Target, Immunity protein 22 from Pseudomonadota: MNKIDYSDDDDFYDQGFEHKGFVSIWIGLSNDKTDMDIDVLQNLCGVGYYELNNQEINHLDFGLVPIDFLIKDLSYSDTFVDHFMHYSRLKGIDHGRWIIAQYDFKYDPLKIKRPIQNDPIFIGYFHYLTME
Starting binder, an antibody Fv with heavy (HC) and light (LC) variable domains, each numbered sequentially from 1: VH: QVQLQQSGAELARPGASVKLSCKATGYTYTNQLSQWVKQRPGQGMEWIGAILLSSRVKRYTQKFKGKATLTADKSSSTAFMQLRSLASEDSAVYYCARNLKFKLKEEEEYWGQGTTLTVSS VL: QAVVTQESALTTSPGETVTLTCRSSTGAVGDRYDVNWVQEKPDHLFTGLIGGTSNRYPGVPARFSGSLIGDKAALTITGAQTEDEAIYFCALTKYSVSVFGGGTKLTVL

Computed backbone of the complex, before any changes:
Amino acid sequence: MNKIDYSDDDDFYDQGFEHKGFVSIWIGLSNDKTDMDIDVLQNLCGVGYYELNNQEINHLDFGLVPIDFLIKDLSYSDTFVDHFMHYSRLKGIDHGRWIIAQYDFKYDPLKIKRPIQNDPIFIGYFHYLTME
Amino acid sequence: QVQLQQSGAELARPGASVKLSCKATGYTYTNQLSQWVKQRPGQGMEWIGAILLSSRVKRYTQKFKGKATLTADKSSSTAFMQLRSLASEDSAVYYCARNLKFKLKEEEEYWGQGTTLTVSS
Amino acid sequence: QAVVTQESALTTSPGETVTLTCRSSTGAVGDRYDVNWVQEKPDHLFTGLIGGTSNRYPGVPARFSGSLIGDKAALTITGAQTEDEAIYFCALTKYSVSVFGGGTKLTVL
């Protein structure tokens, strides 16, 4: 997998995805992506800038598990888990090996001008609340 | 209680490379951000870069791209910084700081004791 | 890259309120940056005080508070104590890259 540096692109800092109160979520199905020292959002999802401090990743030893096991320990997941599970089921995704959540981020693949890989799979963006 | 232990002092010749380490012990979360800072006498503090231990995604100040390489071993909660092509201006004390994230916007920050690097001219 | 400016030195007395400021060359701090404050005591003892502009880290005394005042970030010590004599750095973070100020030496007499 190629490590491409997009930092010179015109839209690197201005894709319009930063948005407080939303979390964007991807489910990974392959076990080889998280061992490769790859910036998943930039290299696989066509994202330019994102706040590193707002990213959360979870996995259970990269085993294929029900997705509720991947999401339960994410920040404030109790406030969005039902909506996430609904959309994941609509996409036919019941199991995964890892999850990436980007907080205060509203990803829109229709605005991406770079290649988007088929794995990880974008599930959607969801409102979250800091009060549980 | 969490503590950061940095590797011991280094003496190097110009042109060499050195690899510094910073290990967190005690309670550690899977979401750890490790930062590196350079301090020379009379020159304040320069932020070098950071690495997220979970994904190993890195950010650098432009000045240190090509000079510093950040790596990490999540299972041991250890961050590393390699400095290459050493010169006299690389002589400094290097600090690591570690942010342990419990939830978004809920974190603790710890600092290591520093590692002195001396590059003999 | 921004130049981050702090007062070089301030003097206060025990019990007084003192405010340290942090300015960016690129404009108003609150519009552009996340702000961190770090205390350096003798023998290079660093302690993180404030992250996210105003969020005090656990264990940091309540007399320390972070805020925005006009175009600047501020660290306010309400009821300064003699052990607060130290060098205080701000760091401004944008795009996950940080820049430190020059530090303020606070003397408590």

Nothing here is measured: the structures are modelled, and every statement about binding rests on a computed prediction of the interface.

### Mutant 1: LC G30T

If the starting binder is edited by LC G30T, it is predicted to bind the target just as strongly, so the mutation is not carried forward. LC G30 sits in CDR-L1 and makes no lasting contact with the target. The threonine that replaces it makes none either. The larger, more polar side chain probably matters little because it stays out of the interface.

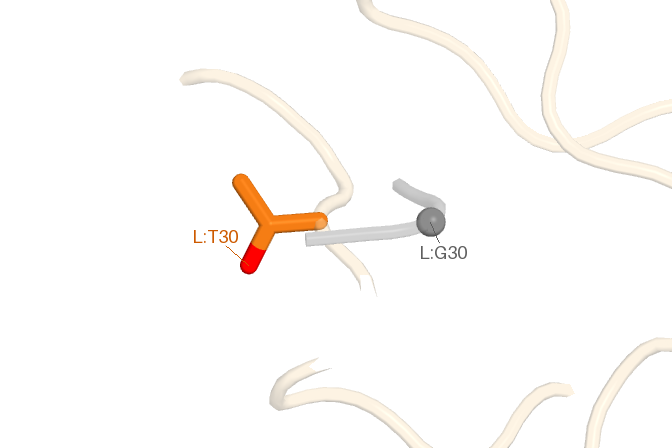
Close-up of LC G30T, with the old side chain gray, the new one orange and target residues blue, though none lies close enough to be drawn. Here and below, any dashes link polar atoms that lie close in one sampled model; a bond that most other predictions lack is treated as absent in the text.

### Mutant 2: LC S96A

The predicted affinity of the LC S96A mutant sinks below that of the incumbent, which remains the starting binder. In CDR-L3, the side chain of LC S96 hydrogen-bonds to target E51 and to the backbone of target L52. Alanine gives up both bonds and only grazes target Y49 and L52. The likely cause is the missing hydroxyl, since alanine is otherwise close to serine in size.

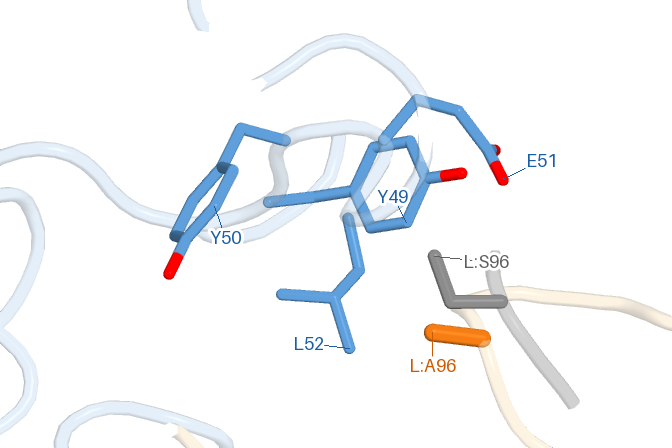
Close-up of LC S96A with target residues Y49, Y50, E51 and L52.

### Mutant 3: LC Y95D

Adding LC Y95D to the binder should make binding much weaker, by prediction, and the incumbent stands. LC Y95, also in CDR-L3, lays its aromatic ring against target Y13 and Y49. Aspartate still touches Y49 but no longer reaches Y13. The loss probably reflects the exchange of a broad aromatic surface for a short, charged side chain.

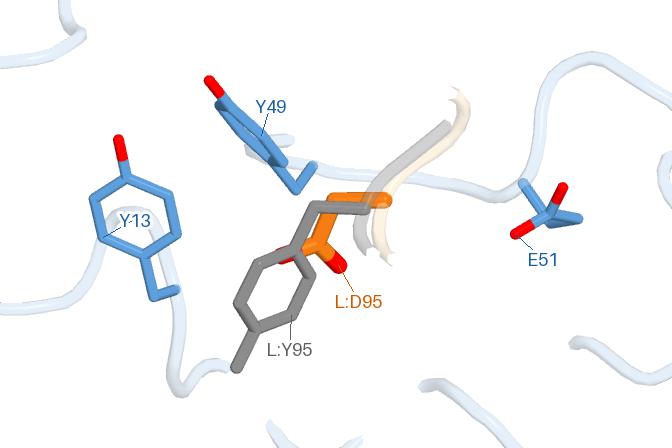
Close-up of LC Y95D with target residues Y13, Y49 and E51.

### Mutant 4: LC Y95R

The LC Y95R mutant is predicted to bind the target less strongly than the incumbent, so tyrosine stays. Like aspartate, arginine keeps the packing against target Y49 and loses that against Y13. Elsewhere, HC K58 now lies near target K3, which has the same charge. As both substitutes at LC 95 lack the ring and lose Y13, the missing aromatic surface is the likeliest common cause.

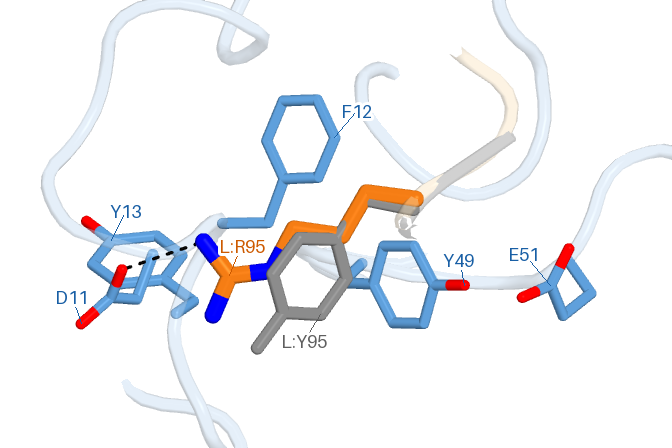
Close-up of LC Y95R with target residues D11, F12, Y13, Y49 and E51.

### Mutant 5: HC R59I

Assuming the binder acquires HC R59I, the complex with the target is predicted to be less stable, and the mutation is dropped. HC R59, in CDR-H2, forms a salt bridge with target D39. Isoleucine cannot, and it merely brushes target L52. The lost charge pairing is the probable reason: a greasy side chain has little to offer an aspartate.

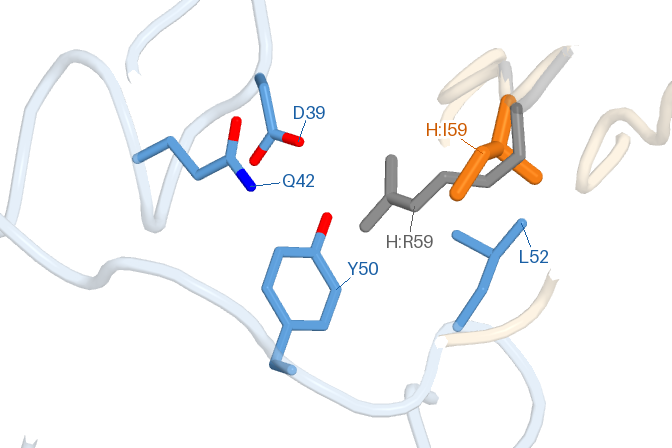
Close-up of HC R59I with target residues D39, Q42, Y50 and L52.

### Mutant 6: HC F102Q

If the binder is edited by HC F102Q, it is predicted to bind the target more strongly. The mutation is kept, and this mutant becomes the incumbent. Neither F102 nor Q102, in CDR-H3, holds a lasting contact with the target.

The changes lie elsewhere. HC N31 now hydrogen-bonds to the backbone of target Q55, HC S55 to Q55 itself, and the backbone of HC K103 to target Y76. In exchange, HC K101 loses its bond to the backbone of N53, while HC L104 loses its packing on N54 and its backbone bond to S75. These mixed shifts do not settle why the mutant improves.

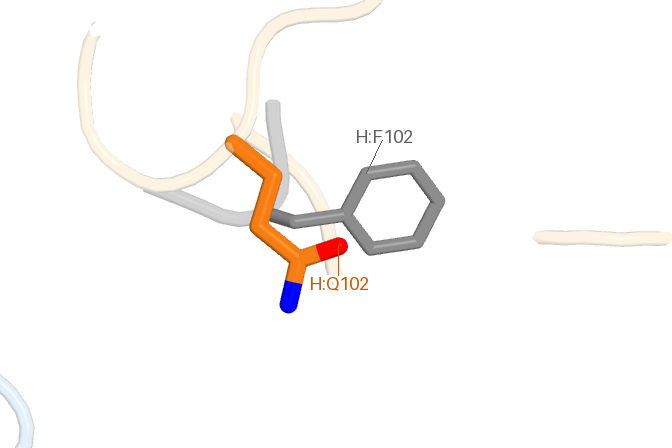
Close-up of HC F102Q, with no target residue close enough to be drawn.

### Mutant 7: HC L104K

The predicted affinity of the HC L104K mutant sinks far below that of the incumbent, and leucine is retained. HC L104, in CDR-H3, packs among target Y76, Y103 and Y128. Lysine leaves these tyrosines and forms a salt bridge with target D78 instead.

HC R56 also gains a salt bridge with D37, but HC S55 loses its bond to Q55. The new charge pairings apparently do not repay the lost hydrophobic packing.

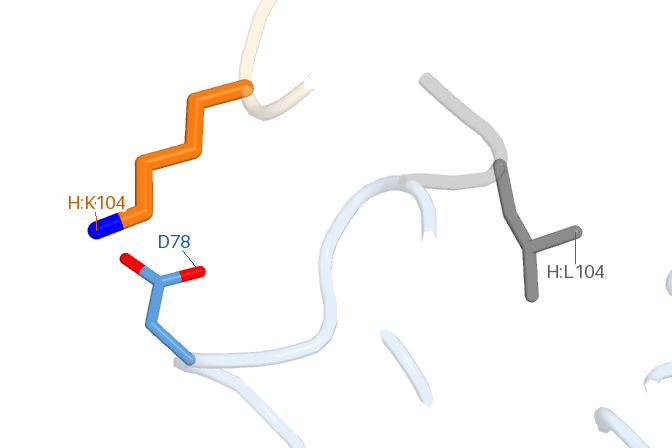
Close-up of HC L104K with target residue D78, the old binder laid onto the new pose.

### Mutant 8: HC L104R

Adding HC L104R to the binder should make binding weaker, according to the prediction, so the incumbent is unchanged. Arginine, like lysine, abandons target Y76, Y103 and Y128 for a salt bridge with D78, and it also packs against E132. The bond between HC S55 and Q55 is lost again. Both basic residues find an acidic partner, yet both fall short, which suggests that this position needs a hydrophobic side chain.

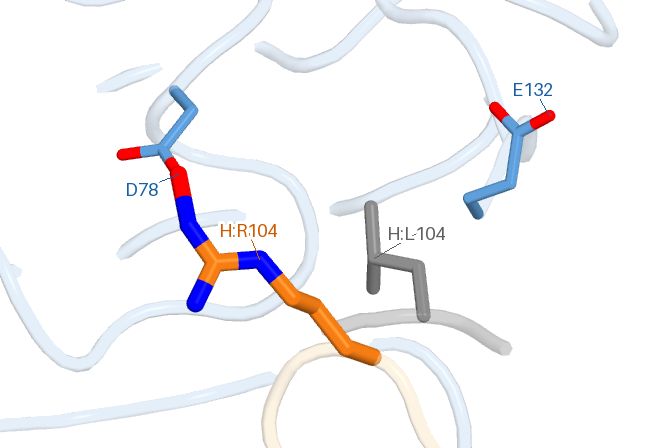
Close-up of HC L104R with target residues D78 and E132, the old binder laid onto the new pose.

### Mutant 9: LC G30T, alongside HC F102Q

It seems from the prediction that the LC G30T mutant, now built on the incumbent with HC F102Q, binds the target about as strongly as that incumbent. It is not carried forward. Glycine and threonine again make no lasting contact with the target. The likely reason is unchanged: this part of CDR-L1 lies outside the working interface.

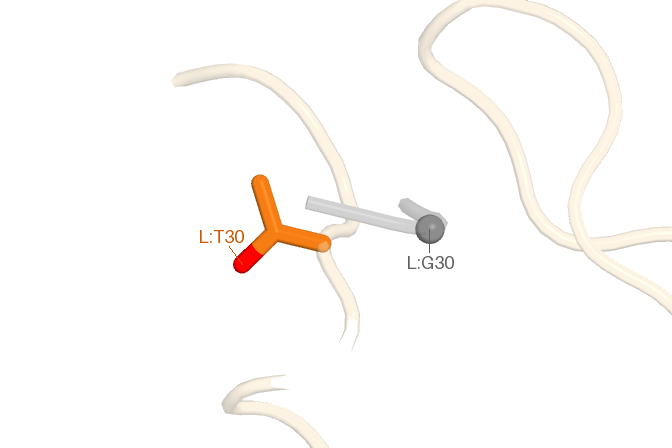
Close-up of LC G30T in the HC F102Q background, with no target residue close enough to be drawn.

### Mutant 10: HC L33F

Assuming the binder acquires HC L33F, its complex with the target is predicted to be less stable, and leucine stays. In the incumbent, HC L33 of CDR-H1 packs on target N53; phenylalanine packs on L52 instead.

HC K101 gains hydrogen bonds to N53, but HC S55 loses its bond to Q55, HC R59 its packing on L52, and the backbone of HC K103 its bond to Y76. The larger ring may disturb its surroundings, though the contacts do not prove it.

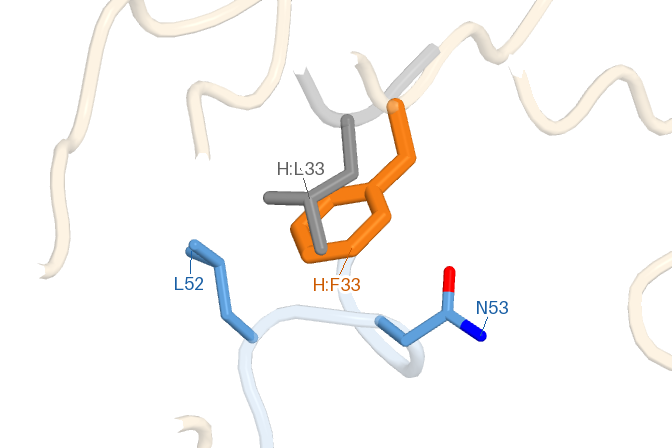
Close-up of HC L33F with target residues L52 and N53.

### Mutant 11: HC V57A

If the binder is edited by HC V57A, it is predicted to bind the target more strongly. The mutation is kept, and the incumbent now carries HC F102Q/V57A. HC V57, in CDR-H2, packs on target D39 and L52, whereas alanine only skims D39, Y50, L52 and Q55.

Around it, HC L52 comes to pack on target L52, HC R59 hydrogen-bonds to the backbone of Y50, and HC K101 to that of N53. The bonds from HC N31 to the backbone of Q55 and from the backbone of HC K103 to Y76 are lost. Perhaps the smaller side chain leaves its neighbours room to settle.

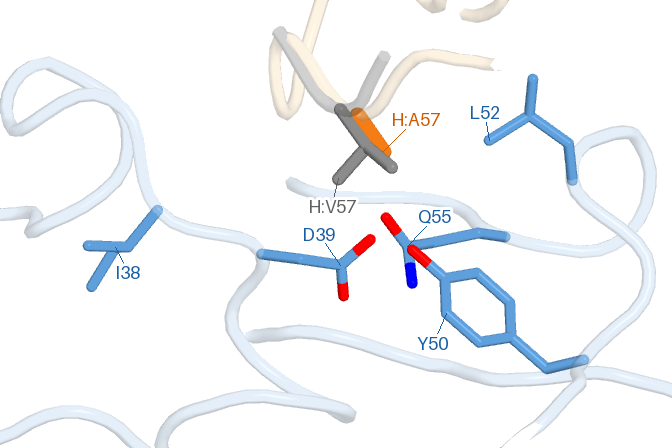
Close-up of HC V57A with target residues I38, D39, Y50, L52 and Q55.

### Mutant 12: HC S55Y

The predicted affinity of the HC S55Y mutant sinks below that of the incumbent, so serine remains. HC S55, in CDR-H2, hydrogen-bonds to target Q55 and packs on I57. Tyrosine keeps I57 and adds V40, but loses the bond to Q55. The extra packing of a bulky ring probably does not make up for that lost polar contact.

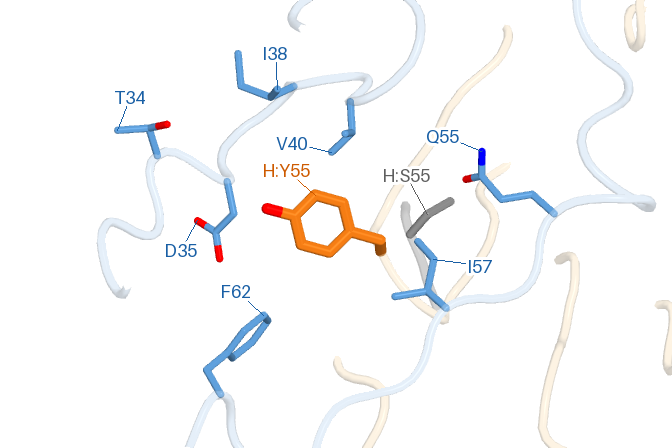
Close-up of HC S55Y with target residues T34, D35, I38, V40, Q55, I57 and F62.

### Mutant 13: LC S96Y

Adding LC S96Y to the binder should make binding much weaker, by prediction, and the mutation is rejected. The serine's bonds to target E51 and to the backbone of L52 disappear. Tyrosine packs on L52 and N53 and hydrogen-bonds to N53 instead. Tyrosine has a hydroxyl too, so its bulk is the likely problem; alanine, small but without a hydroxyl, also loses both original bonds.

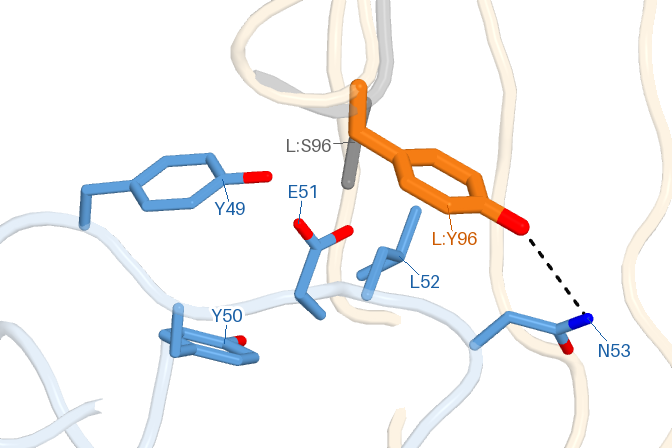
Close-up of LC S96Y with target residues Y49, Y50, E51, L52 and N53.

### Mutant 14: HC S54N

It seems from the prediction that the HC S54N mutant binds the target about as strongly as the incumbent, which is left as it is. HC S54, in CDR-H2, only skims target T34 and I57, and asparagine does the same. HC K74 gains a hydrogen bond to target H59, with no clear benefit. Exchanging one polar residue for another at the edge of the contact probably changes little.

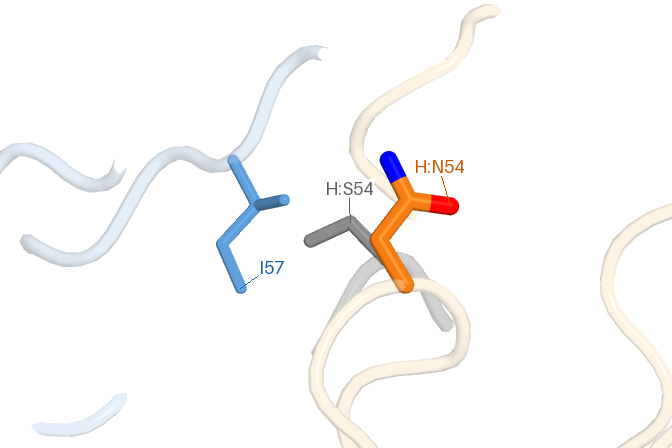
Close-up of HC S54N with target residue I57.

### Mutant 15: HC E106I

Assuming the binder acquires HC E106I, the complex with the target is predicted to be more stable, and the mutation is kept. HC E106, in CDR-H3, has no lasting contact with the target; isoleucine just grazes N53.

Nearby, HC L104 now packs on S75 and Y76, and the backbone of HC K103 bonds to Y76. HC K101 loses its bond to the N53 side chain, and HC L104 its packing on N54 and backbone bond to S75. Removing a negative charge may suit this acidic target, but the contacts do not establish that.

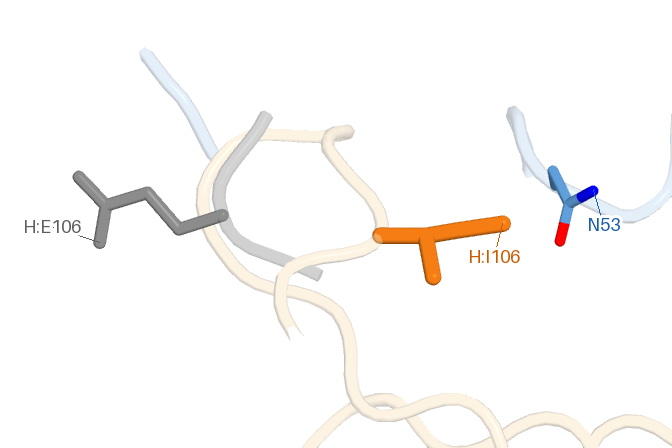
Close-up of HC E106I with target residue N53, the old binder laid onto the new pose.

### The overall best

The best design is the last incumbent, HC F102Q/V57A/E106I, with the light chain unchanged. It is predicted to bind far more strongly than the starting binder.

Final binder: VH: QVQLQQSGAELARPGASVKLSCKATGYTYTNQLSQWVKQRPGQGMEWIGAILLSSRAKRYTQKFKGKATLTADKSSSTAFMQLRSLASEDSAVYYCARNLKQKLKIEEEYWGQGTTLTVSS VL: QAVVTQESALTTSPGETVTLTCRSSTGAVGDRYDVNWVQEKPDHLFTGLIGGTSNRYPGVPARFSGSLIGDKAALTITGAQTEDEAIYFCALTKYSVSVFGGGTKLTVL

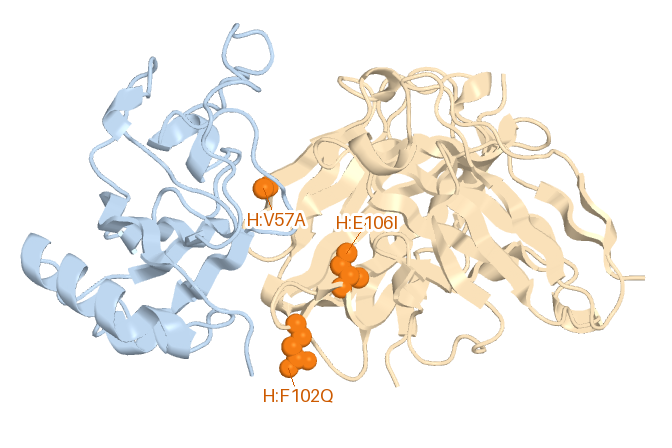
The whole final complex, with the target pale blue, the binder pale orange and the side chains that differ from the start shown as orange spheres.

### What this target wants from a binder

The predictions favor a hydrophobic HC 104 among target Y76, Y103 and Y128; lysine and arginine both fail there despite reaching D78. They favor an aromatic LC 95 against Y13 and Y49, and a side chain at LC 96 that is both small and hydroxyl-bearing, for E51 and the backbone of L52.

In CDR-H2, a basic HC 59 suits D39, and a small polar HC 55 suits Q55. HC R56 and K58 pair with D35 and D37 in the final model, so keeping them basic seems prudent, though neither is tested. Alanine is preferred to valine at HC 57, and leucine to phenylalanine at HC 33.

Glutamine at HC 102 and isoleucine at HC 106 are also favored, for reasons the contacts leave open. LC 30 and HC 54 tolerate the changes tried but offer no gain. The main things to avoid are charge in place of hydrophobic or aromatic packing, bulk at the small serines, and the loss of a basic partner for the target's aspartates.